# Side-chain variants of a minibinder against a Listeria TfoX/Sxy protein

The target was a TfoX/Sxy family protein from Listeria booriae.

Target sequence: MITLEEMPNIGDVLATRLRAAGIETPQELKRYGACLAFEKALLSYPDACVNMLFALEGAIQNIRWHQLSSSTKKELRQFYEEVKPTT

Starting design: SMTTLLIYLAVLRRLFRFIREYRRRERRGEYAAGNPAAAEEALEAKRELIEIAVEIVQIVKGDPAARDFLLEALDDEDRKDFQDLLEEQARQ

In silico complex, binder last:
Amino acid sequence: MITLEEMPNIGDVLATRLRAAGIETPQELKRYGACLAFEKALLSYPDACVNMLFALEGAIQNIRWHQLSSSTKKELRQFYEEVKPTT
Amino acid sequence: SMTTLLIYLAVLRRLFRFIREYRRRERRGEYAAGNPAAAEEALEAKRELIEIAVEIVQIVKGDPAARDFLLEALDDEDRKDFQDLLEEQARQ
């Protein structure tokens, strides 16, 4: 069984945030998906930025986040703006 | 903090709209008429979104000012759903 830290893009800080959100395994992260996992993390870490969302999606896809497609990044950014309203 | 409250507000708006759409489709029989796997996925998504909404309820349970802010800021439909959830969670 691999750990969150063994997934791409997920270091100790991000893994800690996921565990605080109740997401402890790669399987749980994949079940929620990047968007819901990010929302859960936002409840404890309101300063989380869009790079975290990209990191989560890349981890689920088993790629580095910079390898995400342009359409995926666009969809993730639209979601991000929906859950973190600008002031 | 205001930033945290605005995040809760945005998340609740998104979650309640999804839950209401799920209920609308269920009332119309759209899941019963469709693919069983798709119906199972939709039910699981609803459960996951309710979990997040419940988490916000637990957070504001000890923070009446935050609860009152959310109740005032939500539109009528979302406020009703939030009130129902608050009452449900108080009964446990």
């Amino acid at each position: 069984m691999i750990t969150l830290e063994e997934m791409p893009n997920i270091g100790d800080v991000l893994a800690t945030r996921l565990r605080a959100a109740g997401i402890e395994t790669p399987q749980e992260l994949k079940r929620y998906g990047a968007c819901l996992a990010f929302e859960k993390a936002l409840l404890s870490y309101p300063d989380a930025c869009v790079n975290m969302l990209f990191a989560l999606e890349g981890a689920i896809q088993n790629i580095r986040w910079h390898q995400l497609s342009s359409s995926t990044k666009k969809e993730l950014r639209q979601f991000y703006e929906e859950v973190k309203p600008t002031t | 903090s205001m930033t945290t409250l605005l995040i809760y507000l945005a998340v609740l708006r998104r979650l309640f709209r999804f839950i209401r759409e799920y209920r609308r489709r269920e009332r119309r029989g759209e899941y019963a008429a469709g693919n069983p796997a798709a119906a199972e996925e939709a039910l699981e998504a609803k459960r996951e979104l309710i979990e997040i909404a419940v988490e916000i309820v637990q957070i504001v349970k000890g923070d009446p000012a935050a609860r009152d802010f959310l109740l005032e800021a939500l539109d009528d439909e979302d406020r009703k759903d939030f009130q129902d959830l608050l009452e449900e969670q108080a009964r446990q």

All structures and binding outcomes here were computed, and none was measured experimentally.

The 92-residue binder met the target with two helices. On helix 1, Ile7, Tyr8, Ala10 and Val11 lay against a patch including target Glu39, Leu42, Leu43 and Val83, while binder Arg14 formed a salt bridge with target Glu39. On helix 2, Glu48 and Glu55 paired with target Arg31 and Lys40, and binder Leu49, Ile52 and Ile56 rested along the target helix carrying Leu36, Lys40 and Leu43.

Each trial placed substitutions in the template, meaning the best binder so far.

## Trial 1: Phe16Leu, Ala45Glu, Ile56Glu

The predicted consequence of Phe16Leu, Ala45Glu and Ile56Glu for complex formation was a loss. Binder Phe16 and Ala45 had lacked steady contacts, whereas Ile56 had rested on target Leu43. The variant could not be placed reliably. A carboxylate beside that leucine may have been costly, although no substitution was isolated.

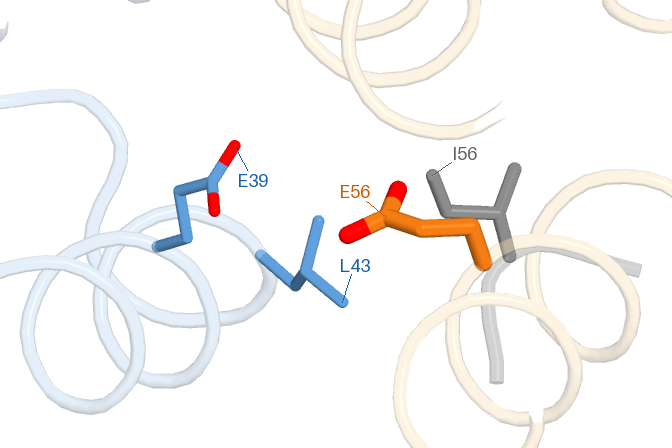
Ile56Glu overlaid on the template pose near target Glu39 and Leu43, with the old side chain gray, the new one orange and target residues blue. Here and below, any dashes link polar atoms that lie close in one sampled model; the text counts only contacts that most of the models share.

## Trial 2: Arg14Leu

In the Arg14Leu variant, predicted recognition of the target was poorer. The arginine had paired with target Glu39 and leaned on Phe79 and Glu82. Leucine cannot form that salt bridge, which may explain why no clear binding mode emerged.

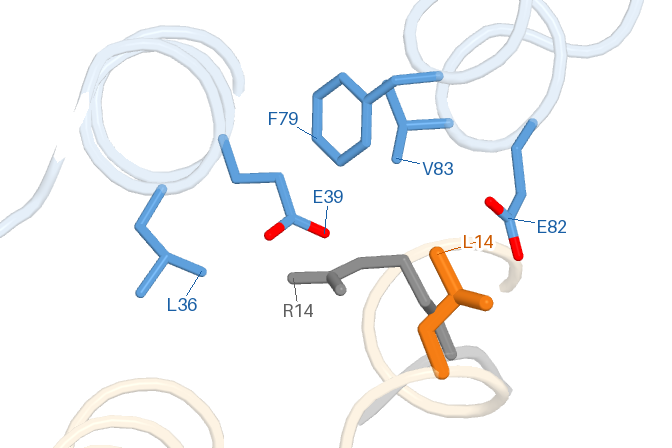
Arg14Leu overlaid on the template pose, with target Glu39, Phe79 and Glu82.

## Trial 3: Ala10Phe

Ala10Phe left the binder's modelled hold looser than the template's. The alanine's methyl group had sat against target Val83. With phenylalanine the placement became uncertain, suggesting too little room for a ring.

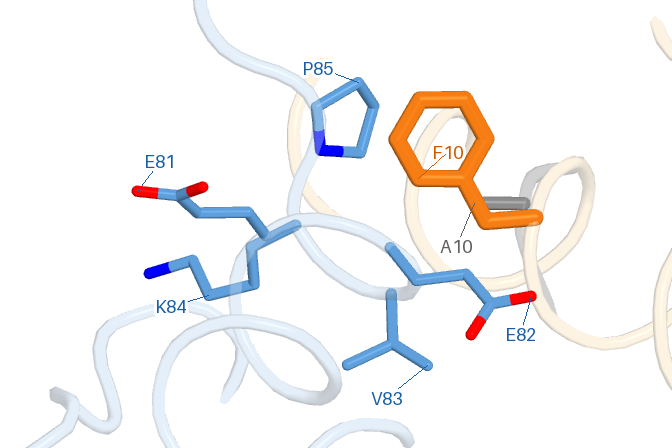
Ala10Phe overlaid on the template pose, near target Glu82, Val83 and Pro85.

## Trial 4: Ile7Leu, Glu51Asp, Ile59Arg

Ile7Leu, Glu51Asp and Ile59Arg brought a loss in predicted complex formation. Binder Ile7 had fitted against target Leu42, Pro46 and Lys84, binder Glu51 had hydrogen-bonded to target Tyr32, and binder Ile59 had grazed target Leu43. Altered branching or a shorter acid could have mattered, but the variant gave no dependable structure and the three effects were inseparable.

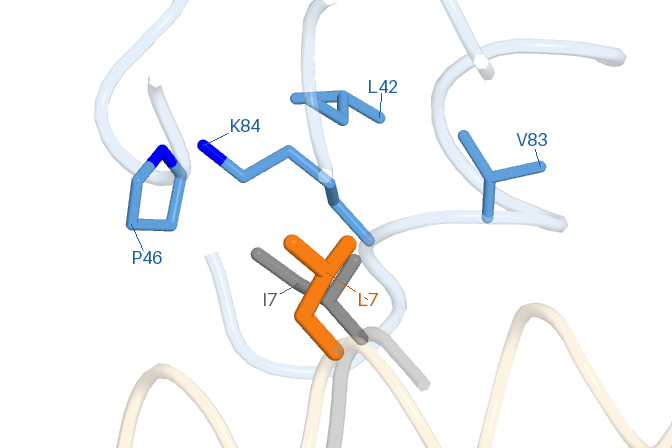
Ile7Leu with target Leu42, Pro46, Val83 and Lys84.

## Trial 5: Ile7Phe, Ala10Val, Glu51Leu

With Ile7Phe, Ala10Val and Glu51Leu, computed recognition was poorer, and the docking was unresolved. Two substitutions enlarged side chains facing target Leu42 and Val83, while the third removed the hydrogen-bond partner of target Tyr32. Crowding and the missing polar contact were both plausible causes.

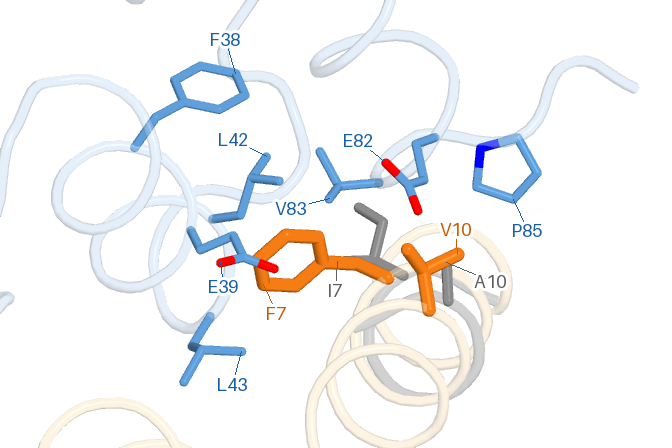
Ile7Phe and Ala10Val overlaid on the template pose, near target Leu42, Val83 and Pro85.

## Trial 6: Arg14Thr

Arg14Thr loosened the predicted hold, leaving no trustworthy placement. Threonine is polar but short and uncharged, so it probably could not replace the pairing with target Glu39. It also suits helices less well than arginine.

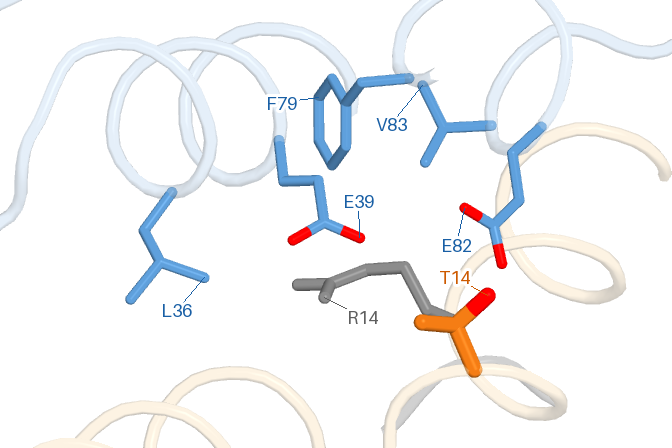
Arg14Thr overlaid on the template pose, with target Glu39, Phe79 and Glu82.

## Trial 7: Ile52Met

For Ile52Met, the computed effect on complex formation was a loss. The isoleucine had lain against target Lys40, and the variant's position was uncertain. Methionine is also nonpolar, and the contacts did not explain the result.

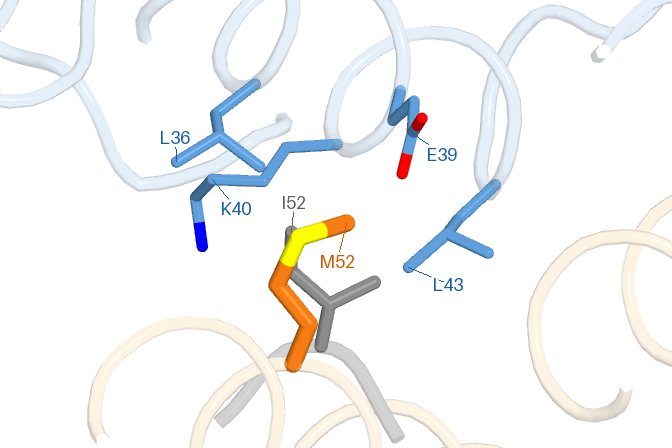
Ile52Met with target Leu36, Glu39, Lys40 and Leu43.

## Trial 8: Leu6Phe, Glu44Gln, Ile59Trp

In the variant carrying Leu6Phe, Glu44Gln and Ile59Trp, predicted recognition was poorer. Binder Leu6 had lacked a steady partner, while Glu44 and Ile59 had only brushed target Arg31 and Leu43, respectively. No reliable complex emerged to show whether added bulk or the removed charge mattered.

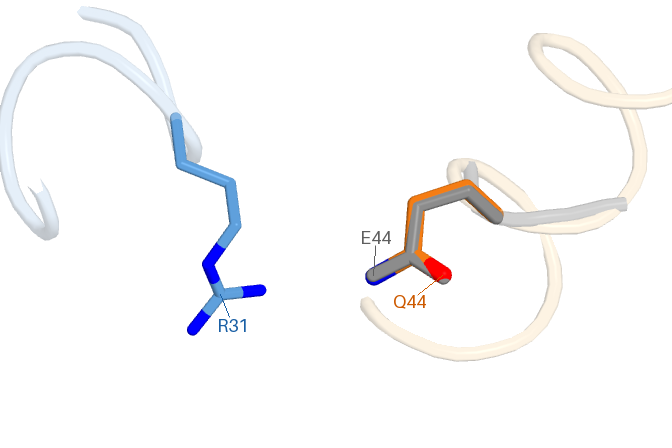
Glu44Gln overlaid on the template pose beside target Arg31.

## Trial 9: Glu51Val

Glu51Val left the expected hold looser and the binding mode undefined. Valine cannot keep the glutamate's hydrogen bond to target Tyr32, and its beta branching is less favorable in a helix. Either could have contributed.

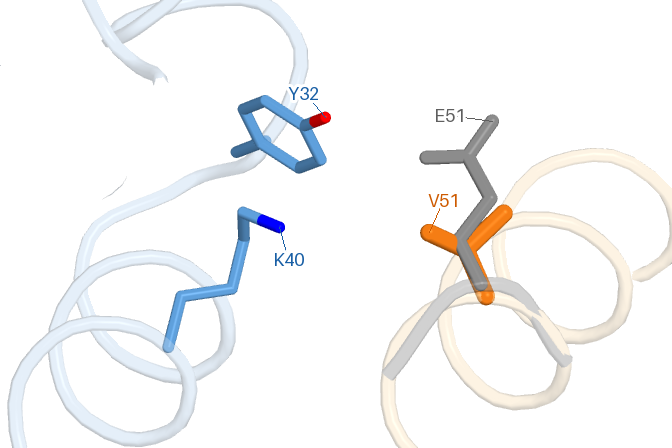
Glu51Val with target Tyr32 and Lys40.

## Trial 10: Arg14Ala

Arg14Ala meant a loss for modelled complex formation, with no convincing arrangement of the chains. Alanine suits helices, so the likelier cause was losing the contacts with target Glu39, Phe79 and Glu82. Together with leucine and threonine, it suggested a need for arginine's reach and charge.

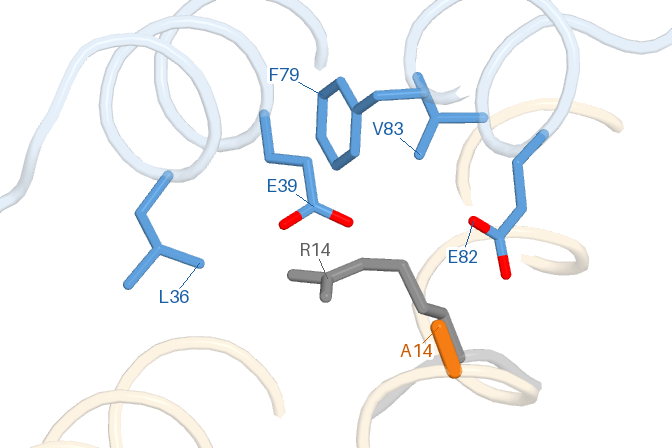
Arg14Ala overlaid on the template pose, with target Glu39, Phe79 and Glu82.

## Trial 11: Ala10Tyr

In the Ala10Tyr variant, recognition was predicted to be poorer. As with phenylalanine, the binder could not be positioned with confidence, again suggesting that the space against target Val83 was too tight for a ring.

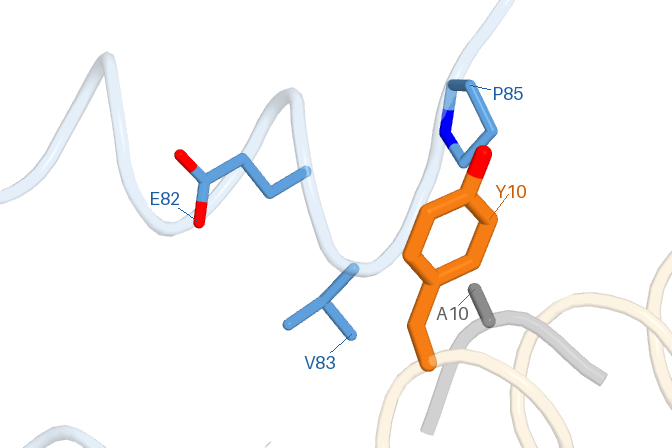
Ala10Tyr with target Glu82, Val83 and Pro85.

## Trial 12: Ala45Gln

Ala45Gln left the predicted hold tighter, and this variant became the template. Alanine had made no steady contact, whereas the longer glutamine just reached target Leu36. So light a touch offered only a partial explanation.

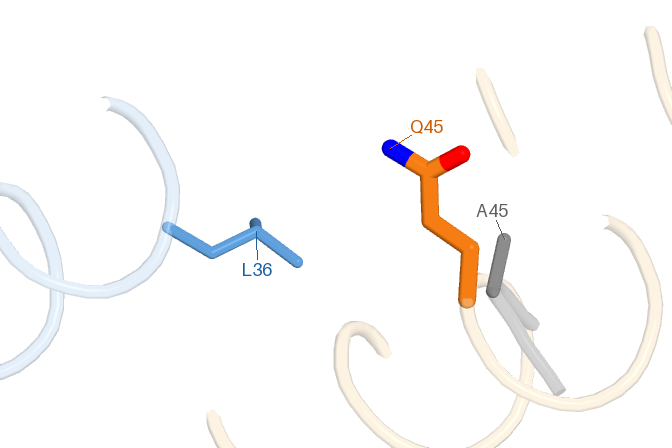
Ala45Gln beside target Leu36.

## Trial 13: Val11His

The computed consequence of Val11His for complex formation was a large loss. In the template, the valine had nestled against target Glu39 and Val83. The variant had no reliable placement, perhaps because a larger, polar ring fitted badly beside the salt bridge made by binder Arg14.

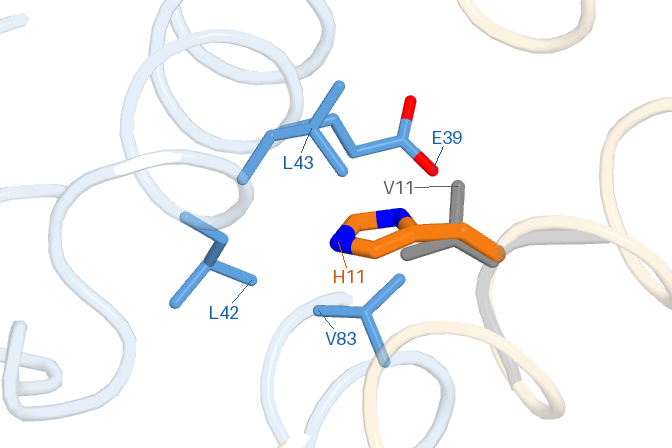
Val11His overlaid on the template pose, among target Glu39, Leu42, Leu43 and Val83.

## Trial 14: Ile59Arg

In the Ile59Arg variant, predicted recognition was better, and the substitution was carried forward. Where isoleucine had grazed target Leu43, arginine lay against it and hydrogen-bonded to its backbone and to target Ser44. A long aliphatic stem ending in hydrogen-bond donors appeared to suit this mixed surface. The loss in trial 4 therefore probably reflected the accompanying substitutions or the earlier template.

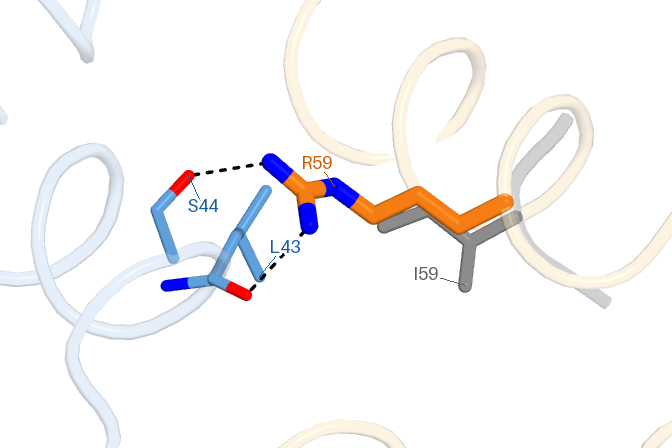
Ile59Arg with target Leu43 and Ser44.

## Trial 15: Tyr8Leu

Tyr8Leu left the modelled hold far looser, with no well-defined complex. The tyrosine had covered target Leu43. Leucine is hydrophobic but smaller, so the broad ring may have supplied packing that it could not match.

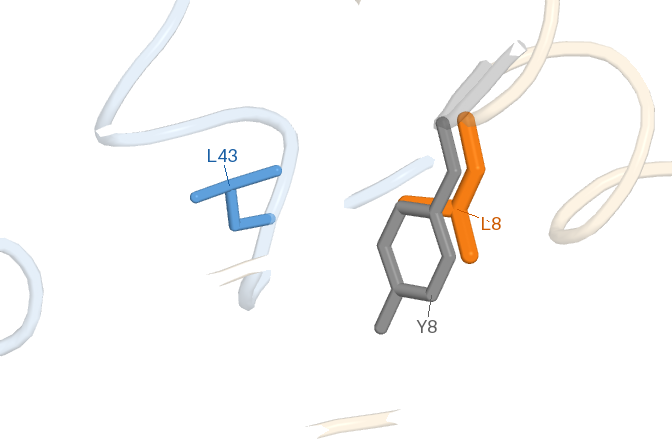
Tyr8Leu beside target Leu43.

## Trial 16: Glu48Asp, Leu49Val, Ile52Met

Glu48Asp, Leu49Val and Ile52Met brought a large gain in predicted complex formation, and all three entered the template. In the preceding template, binder Glu48 had touched target Tyr32 and Leu36 without its original salt bridge. Aspartate paired with target Arg31 again and kept the Tyr32 contact. Binder Val49 only skimmed target Leu36, where leucine had packed, while Met52 spread beyond target Lys40 to Leu36, Glu39 and Leu43.

Ile52Met alone had ranked worse in trial 7, so its effect may have depended on context, with shorter neighbors perhaps making room. No single substitution could be credited.

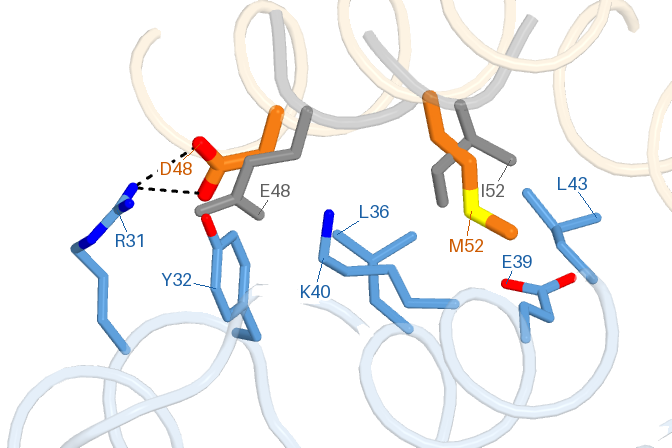
Ile52Met and Glu48Asp with target Arg31, Tyr32, Leu36, Glu39, Lys40 and Leu43.

## Trial 17: Asp48Phe

In the Asp48Phe variant, computed recognition was better, and the substitution was kept. The ring gave up aspartate's salt bridge but lay against target Ile23, Leu36 and Lys40 as well as Tyr32. Target Arg31 now paired with binder Glu41, and its backbone hydrogen-bonded to binder Gln45, while binder Met52 lost contact with target Leu36. Position 48 thus seemed to face a largely nonpolar patch, with the nearby charge satisfied from elsewhere.

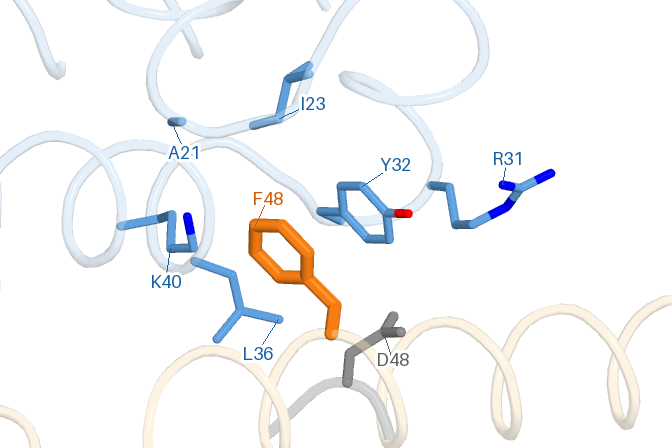
Asp48Phe with target Ile23, Arg31, Tyr32, Leu36 and Lys40.

## The highest-ranked design

The best design combined Ala45Gln, Glu48Phe, Leu49Val, Ile52Met and Ile59Arg, all on helix 2. It ranked far above the start, with a confidently predicted interface.

Final sequence: SMTTLLIYLAVLRRLFRFIREYRRRERRGEYAAGNPAAAEEALEQKRFVIEMAVEIVQRVKGDPAARDFLLEALDDEDRKDFQDLLEEQARQ

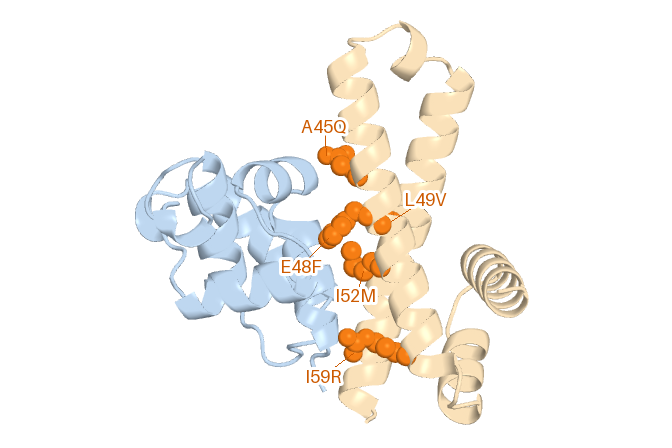
The final complex, with the target pale blue, the binder pale orange and side chains that differ from the start as orange spheres.

## What this target wants from a binder

On binder helix 1, the predictions favored an aromatic Tyr8 over target Leu43, a small Ala10 against target Val83, a compact Val11, and a long, positive Arg14, which finally paired with target Glu39 and Glu82.

On helix 2, they favored Gln45 within reach of the target Arg31 backbone, an aromatic Phe48 on the nonpolar patch, a hydrogen-bond acceptor such as Glu51, and Arg59 donating hydrogen bonds to target Leu43 and Ser44. Flexible binder Met52 was favored only alongside substitutions at positions 48 and 49. Binder Glu55 and Ile56 retained their contacts with target Lys40 and Leu43, though neither was tested alone.

The predictions argued against rings at binder position 10, shorter neutral residues at 14 and valine at 51, and most strongly against histidine at 11 and leucine at 8.